# Reshaping a nanobody's interface with a protein adenylyltransferase

Target adenylyltransferase: MTGKTTSVPTGKQTKDTAYFTKILRQHLPALSKQYGISYLGIFGSYVRGEQKEDSDLDVLVEFSETPALSKTPDLFEFIGLKQDLSDMLGIKVDLVMKNALKPGIGERIREEVVQV

Starting nanobody: QVQLQESGGGLVQAGGSLRLSCAASGTIIRGNSAGWYRQAPGKEREFVAAIKRDGRELYADSVKGRFTISRDNAKNTVYLQMNSLKPEDTAVYYCAVGERRAAYYPGNLYWGQGTQVTVSS

In silico complex, binder last:
């Protein structure tokens, strides 16, 4: 389900879902400690193989519900996480909270999301 | 009750500098995020700069290299040094501080009333 197929090689670089997932998994312990992340996933065009050259990477995040309130990000820290992920992955990240998903669209996202 | 008092705004020529201050009462800036947003006429409020709870600084791309955020925990104050100002920086600048014990994400911000910055060409 990467941006690379086994039957028809693309002419593009191998920055696909597997590539992004590997990098995210490598950094997840530090990100979890810094931002209180309990869930991280990739969804959208990259997972569906529909990405274009200028596509954003859609990332789904959830933060720990356990009361370590000093780790719960505010709006500035959410912006910082988005910037950190974009820098880390070399692509513009569109960061979405799991608990902000609307019914219907949220069901579709949950069906396709690749958990990190 | 949390109060944020901005000061230091005004009229300045392009290329000039201003330093904004935001003094907080009823909350502690130490250990919390603090930062600045701005709103130009007819546009949505946009992020400018912040210091996160871990001390790292954030900047919008449009201000990197020109603006510097800092804080003085003893004075419970956050600052925005604005250099090389451009007419595009004209806006009302709002101070904001994160809730120290926010339970839900994203945590709420406390907001100041804003200070006008006008950059003439």
């Amino acid at each position: 389900m990467t941006g690379k197929t086994t039957s028809v090689p693309t002419g593009k670089q191998t920055k696909d879902t597997a590539y992004f997932t590997k990098i995210l998994r490598q950094h997840l312990p530090a990100l979890s400690k810094q931002y209180g992340i309990s869930y991280l996933g990739i969804f959208g065009s990259y997972v569906r193989g529909e990405q274009k050259e200028d596509s954003d990477l859609d990332v789904l995040v959830e933060f720990s519900e356990t009361p370590a309130l000093s780790k719960t990000p505010d709006l500035f820290e959410f912006i910082g996480l988005k910037q950190d992920l974009s820098d880390m992955l070399g692509i513009k990240v569109d960061l979405v909270m799991k608990n902000a998903l609307k019914p219907g669209i949220g069901e579709r996202i949950r069906e396709e999301v690749v958990q990190v | 009750q949390v109060q944020l008092q901005e000061s230091g705004g005004g009229l300045v020529q392009a290329g000039g500098s201003l330093r904004l201050s935001c003094a907080a009462s009823g909350t502690i800036i130490r250990g919390n995020s603090a930062g600045w947003y701005r709103q130009a006429p007819g546009k949505e409020r946009e992020f400018v700069a912040a210091i996160k709870r871990d001390g790292r600084e954030l900047y919008a791309d449009s201000v990197k290299g020109r603006f510097t955020i800092s804080r003085d925990n003893a004075k419970n104050t956050v600052y925005l040094q604005m250099n090389s100002l451009k007419p595009e920086d004209t806006a009302v600048y709002y101070c904001a501080v994160g809730e120290r014990r926010a339970a839900y994400y994203p945590g709420n911000l406390y907001w100041g009333q804003g200070t006008q910055v006008t950059v003439s060409s």

The site centers on a target helix carrying F76, which nanobody residues S33, Y37, F47, A50, A96 and L109 surround. Nearby, target D74, E77 and D84 offer negative charges, while target F78 and M97 meet CDR3. Numbering is sequential along each chain, not by an antibody scheme.

All structures and binding outcomes here come from computation, not measurement. Each variant is built on and compared with the incumbent, the best design so far.

## CDR2 and the acidic rim

The first variant combines G35D, R53K and R56Y. In CDR1, G35 grazes target F76. In CDR2, R53 forms a salt bridge with target E77, and R56 bonds to target Y35 and D84. The variant is predicted to bind far worse and has no reliable pose. Burying a charge or disrupting salt bridges could be responsible.

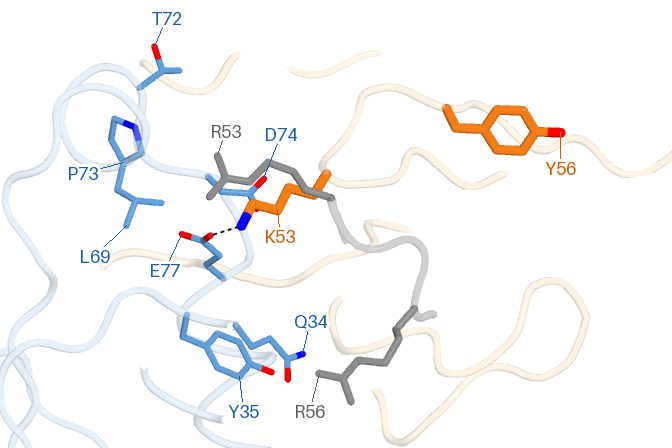
R53K and R56Y, with old side chains gray, new ones orange and target residues, including Y35 and E77, blue. Each close-up shows one of several predicted models, with close polar atoms joined by dashes; the text counts only contacts that most of the models share.

S33T, R53Y and D54Y replace residues that hydrogen-bond to target D74, T72 and Q34, respectively. Predicted binding is far worse, with no dependable placement. Two tyrosines may be too bulky for this polar rim, and one removes a positive charge.

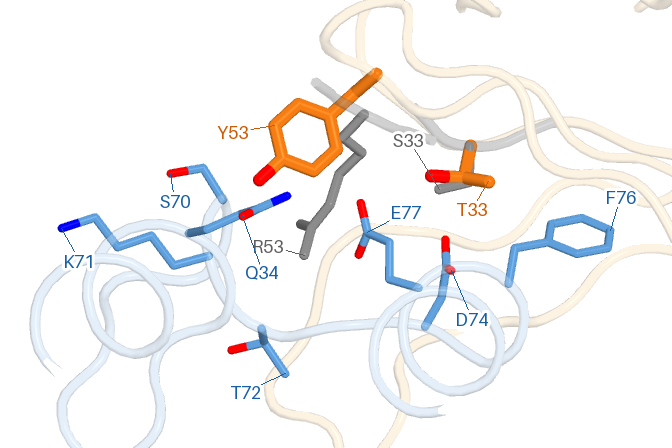
R53Y and S33T, overlaid near target D74, F76 and E77.

A50F enlarges a residue lying against target F76, while G107N replaces a CDR3 glycine whose backbone bonds to that of target P73. The pair is predicted to bind worse. Its pose is uncertain, but both positions may lack room.

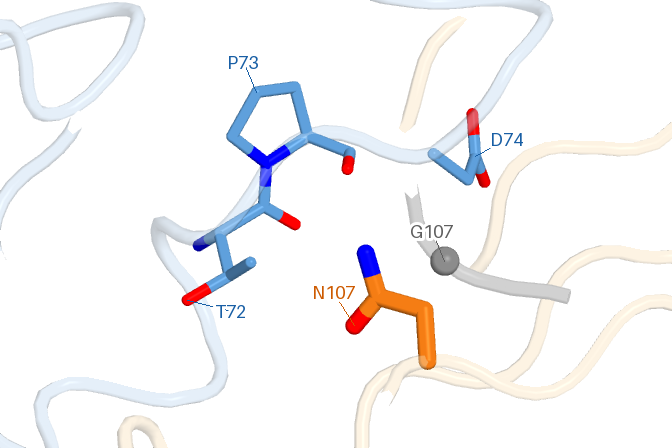
G107N, overlaid near target P73.

S33L removes the hydroxyl facing target D74, and R53Q the charge facing target E77. Modelled binding is far worse, without a trustworthy pose. Both acids plausibly need their polar partners.

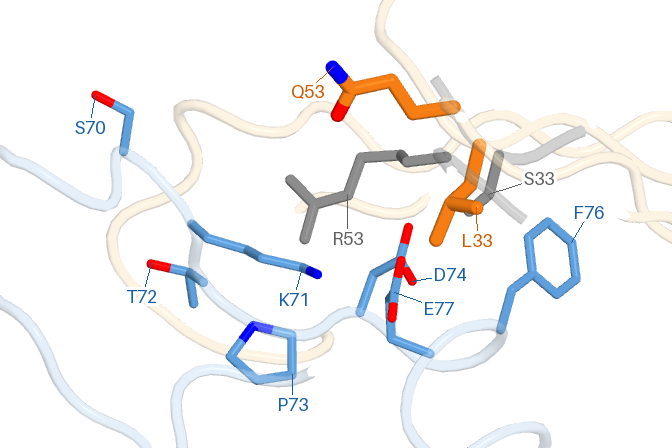
R53Q and S33L beside target D74 and E77.

A34P and G98R alter residues that skim target F76 and D74, respectively, while R53H changes the partner of target E77. This variant is predicted to bind far worse and cannot be placed reliably. Proline may distort CDR1, and histidine is short and mostly neutral.

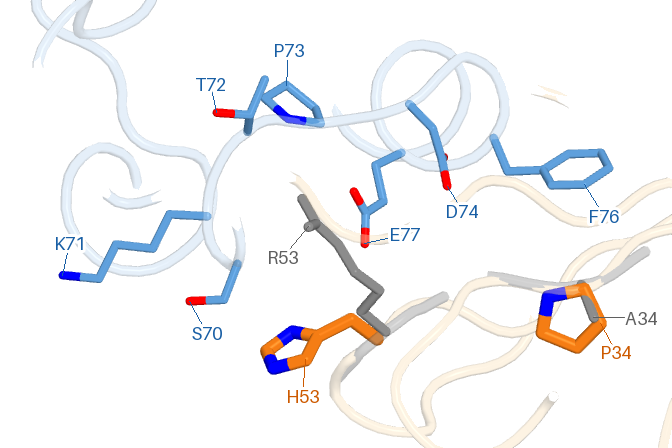
R53H and A34P, overlaid near target F76 and E77.

## The helix face and CDR3

L58I changes a CDR2 residue resting on target G80, and Y105F takes the hydroxyl off a CDR3 ring touching target F63, P73, F78 and M97. The variant is predicted to bind better and becomes the incumbent.

I58 reaches target I79 as well as G80, and F105 keeps the ring's partners, although nanobody P106 loses target M97. Isoleucine's branching may fit the helix more closely, or phenylalanine may suit these nonpolar neighbors. Neither substitution is tested alone.

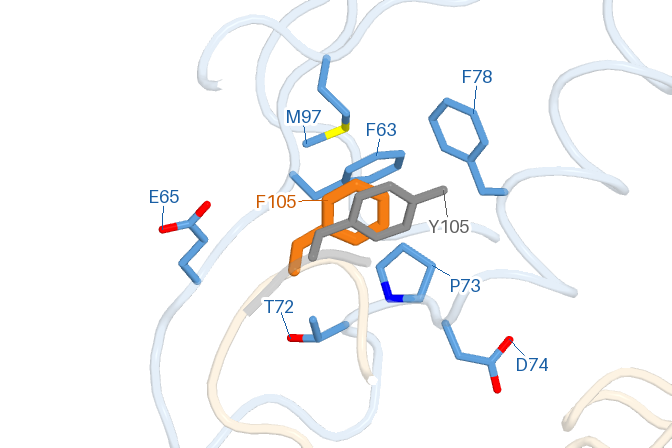
Y105F among target F63, P73, F78 and M97.

A34W and A96W put tryptophans where one alanine brushes target F76 and another presses against it. Predicted binding is far worse, with no clear pose. The large rings probably fill space that the target's phenylalanine needs.

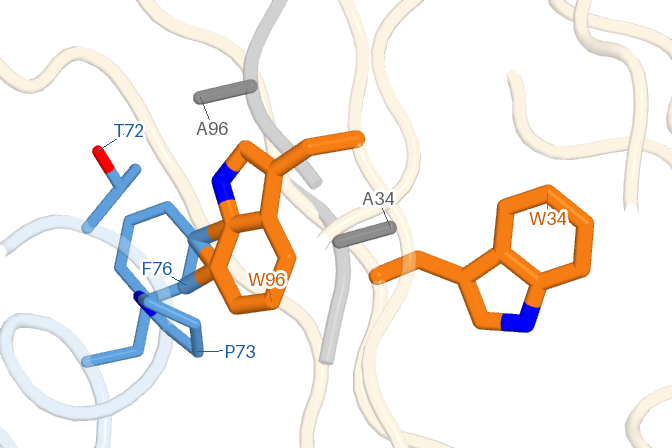
A96W and A34W around target F76.

S33H, R53K and I58V change contacts with target D74, E77 and I79, respectively. The result is predicted to bind far worse, and its placement is uncertain. Lysine keeps the charge but may not reproduce arginine's additional bonds to the backbone of target S70 and T72. Histidine could also crowd the site.

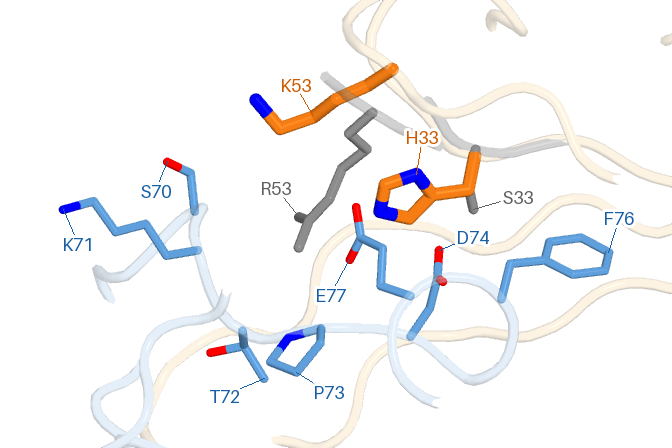
R53K and S33H, overlaid near target S70, T72 and D74.

A103S, F105M and L109I all fall in CDR3. A103 grazes target P67, F105 fills the patch around target F78, and L109 touches target D74, L75 and F76. Computed binding is far worse.

S103 only brushes target T72, M105 holds no lasting contact, and I109 keeps just target L75. Nanobody R53 and R56 also lose bonds. A flexible methionine may anchor the loop less well than a flat ring.

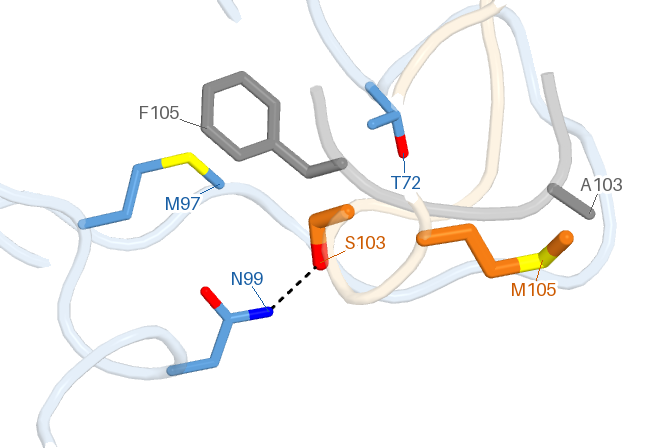
F105M and A103S near target T72 and M97, with the incumbent overlaid.

R53K again changes the partner of target E77, now with A96Y and L109M, both at residues touching target F76. The variant is predicted to bind far worse and lacks a credible pose. Crowding by tyrosine and weaker hydrogen bonding by lysine are both possible causes.

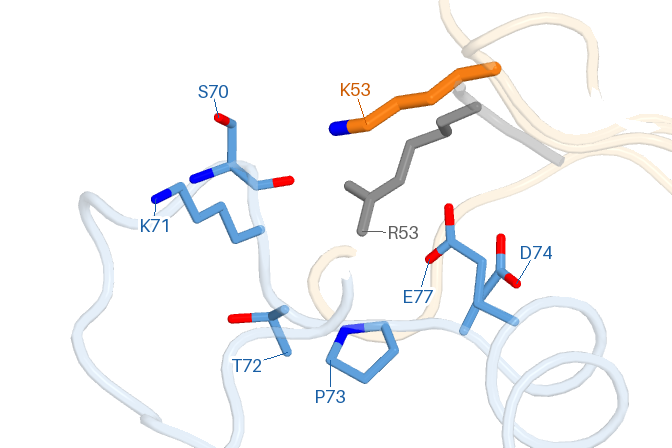
R53K, overlaid near target T72 and E77.

## The pocket around target F76

K52L replaces a CDR2 lysine that bonds to target Y35 and lies against E77. It comes with G98V and A102P in CDR3, where G98 skims target D74 and A102 skims target L69 and T72. This variant is predicted to bind better, and all three substitutions carry forward.

L52 gives up the hydrogen bond but contacts target F76 and E77, V98 meets target D74 and F76, and P102 has no stable partner. Nanobody R53 gains a salt bridge to target D74 while losing its backbone bond to E77, and nanobody R100 bonds to the backbone of target T72. F105 trades target F63 and P73 for D74. A fuller nonpolar wall around target F76 is a plausible explanation, though the contributions cannot be separated.

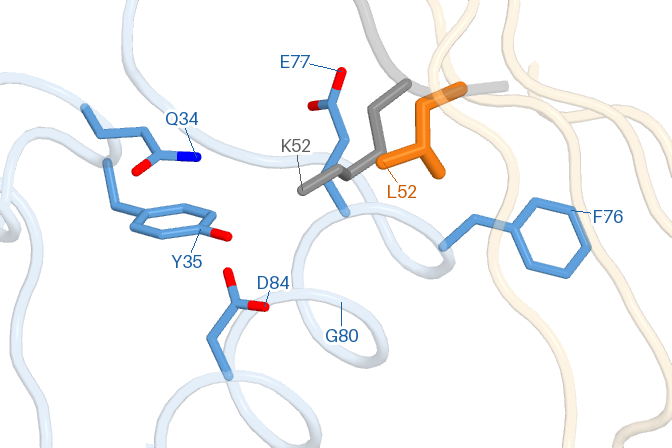
K52L beside target Y35, F76 and E77.

S33D changes the serine bonded to target D74, and I58N the isoleucine covering target I79 and G80. Modelled binding is far worse, with no reliable pose. Aspartate probably repels the target's acid, while asparagine is a poor match for a nonpolar surface.

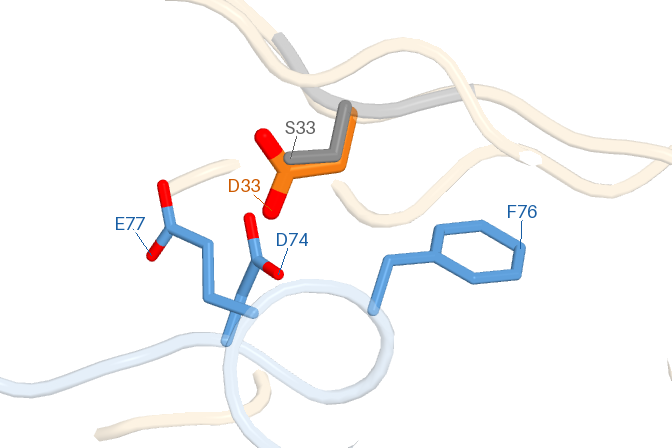
S33D, overlaid near target D74, F76 and E77.

S33R and G35S enlarge two small CDR1 residues bordering target F76. The pair is predicted to bind far worse, and its contacts are uncertain. Arginine complements the nearby acids in charge but may simply not fit.

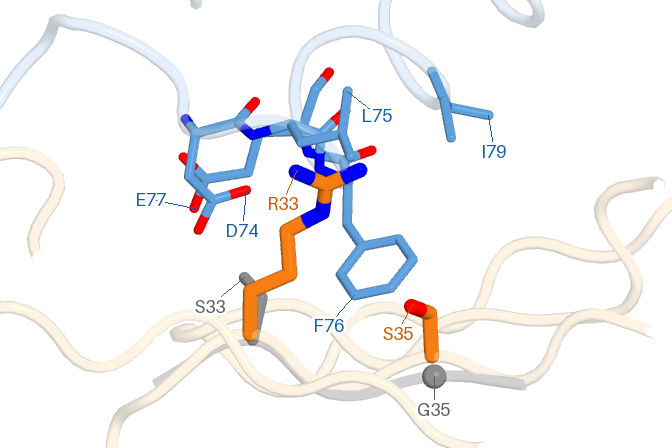
S33R and G35S, overlaid near target D74 and F76.

S33R returns alongside R100L and A103T, where R100 bonds to target T72 and A103 grazes it. Predicted binding is far worse, and the pose changes. R33 now reaches target Y35, F76, G80 and D84, while L100 and T103 contribute little or no contact. The shift suggests that the original arrangement cannot house this arginine, though losing R100 may also matter.

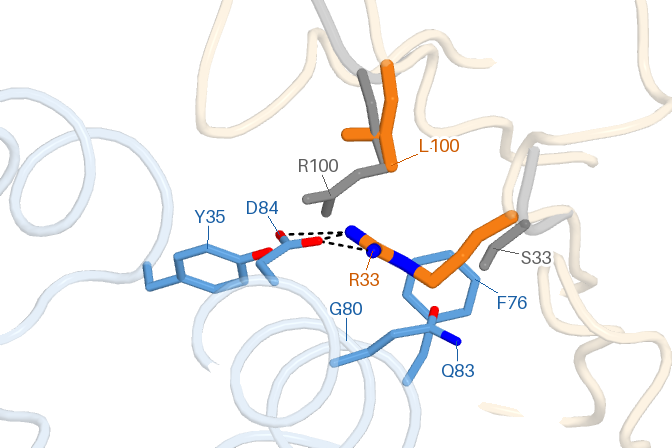
S33R and R100L near target Y35 and D84, with the incumbent overlaid.

## The edges of the site

Y59T alters a CDR2 residue whose backbone bonds to target Q83, and L109N a leucine now resting only on target L75. The variant is predicted to bind about the same, so the incumbent stays.

T59 keeps the bond, which needs no particular side chain. N109 only skims target L75, and nanobody F105 and P106 lose contacts. Framework Y37 picks up target L75, perhaps compensating.

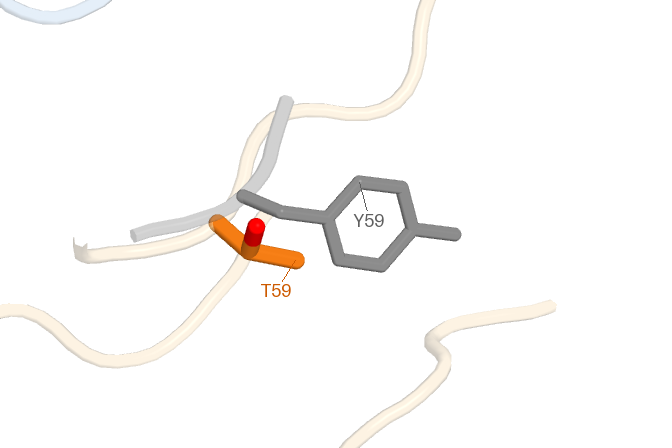
Y59T, with no target residue close enough to be drawn.

G35M, R56Y and I58T change residues beside target F76, D84 and I79, respectively. The combination is predicted to bind far worse, with no convincing pose. Methionine may crowd the pocket, tyrosine cannot form the salt bridge, and threonine offers less nonpolar surface.

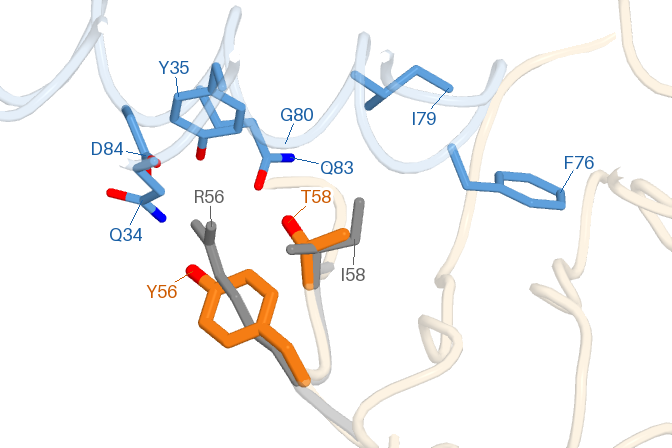
R56Y and I58T, overlaid near target Y35, I79 and D84.

L52I reshapes the leucine against target F76 and E77, while R56N shortens the partner of target Y35 and D84. Computed binding is worse. I52 keeps its neighbors, but N56 makes no lasting contact and I58 loses target I79. The missing arginine bonds seem the likelier cause.

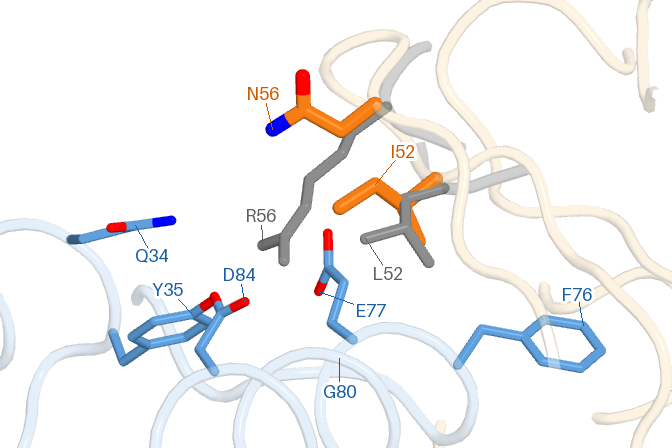
L52I and R56N near target Y35, F76 and D84.

I58V trims the side chain on target I79 and G80, and R100E reverses the charge of the residue bonded to target T72. The variant is predicted to bind far worse. V58 retains only target G80, and E100 finds no stable partner. Reduced packing, the lost bond and an acid near an acidic site may all contribute.

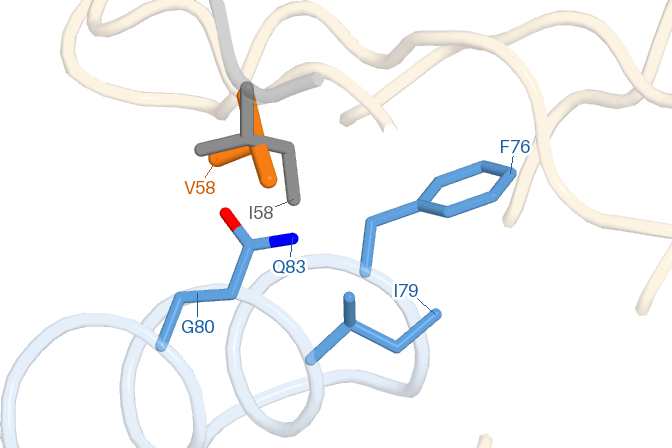
I58V beside target I79 and G80.

## The interface as a whole

The best design carries K52L, L58I, G98V, A102P and Y105F. It is predicted to bind far better than the starting nanobody, with moderate confidence in the modelled interface.

Final nanobody: QVQLQESGGGLVQAGGSLRLSCAASGTIIRGNSAGWYRQAPGKEREFVAAILRDGREIYADSVKGRFTISRDNAKNTVYLQMNSLKPEDTAVYYCAVVERRPAYFPGNLYWGQGTQVTVSS

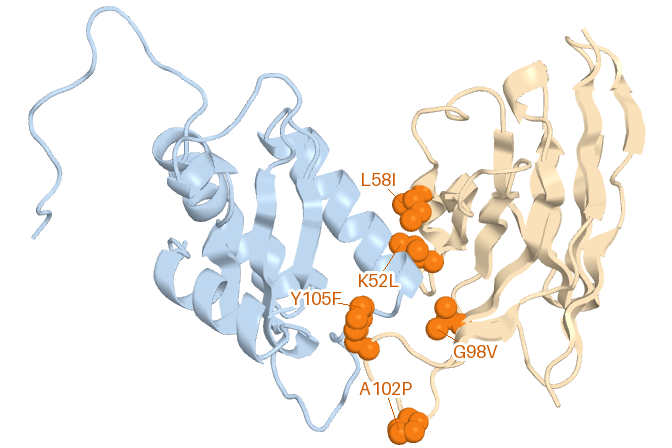
The final complex, with the target pale blue, the nanobody pale orange and substituted side chains as orange spheres.

The predictions favor a snug pocket for target F76, built from aromatic Y37 and F47, small S33, A50 and A96, and medium nonpolar L52 and V98. Beside it, they favor isoleucine at 58 against target I79 and an aromatic ring at 105 against target F78 and M97.

Around the rim, they favor arginines: R53 for target D74 and E77, R56 for target Y35 and D84, and R100 for the backbone of target T72. Nanobody positions 59 and 109 appear more tolerant.

They disfavor replacing S33 or these arginines, adding bulk at 34, 35, 50 or 96, and placing acids near the target's own. Because every variant combines substitutions, each single-position preference remains an inference.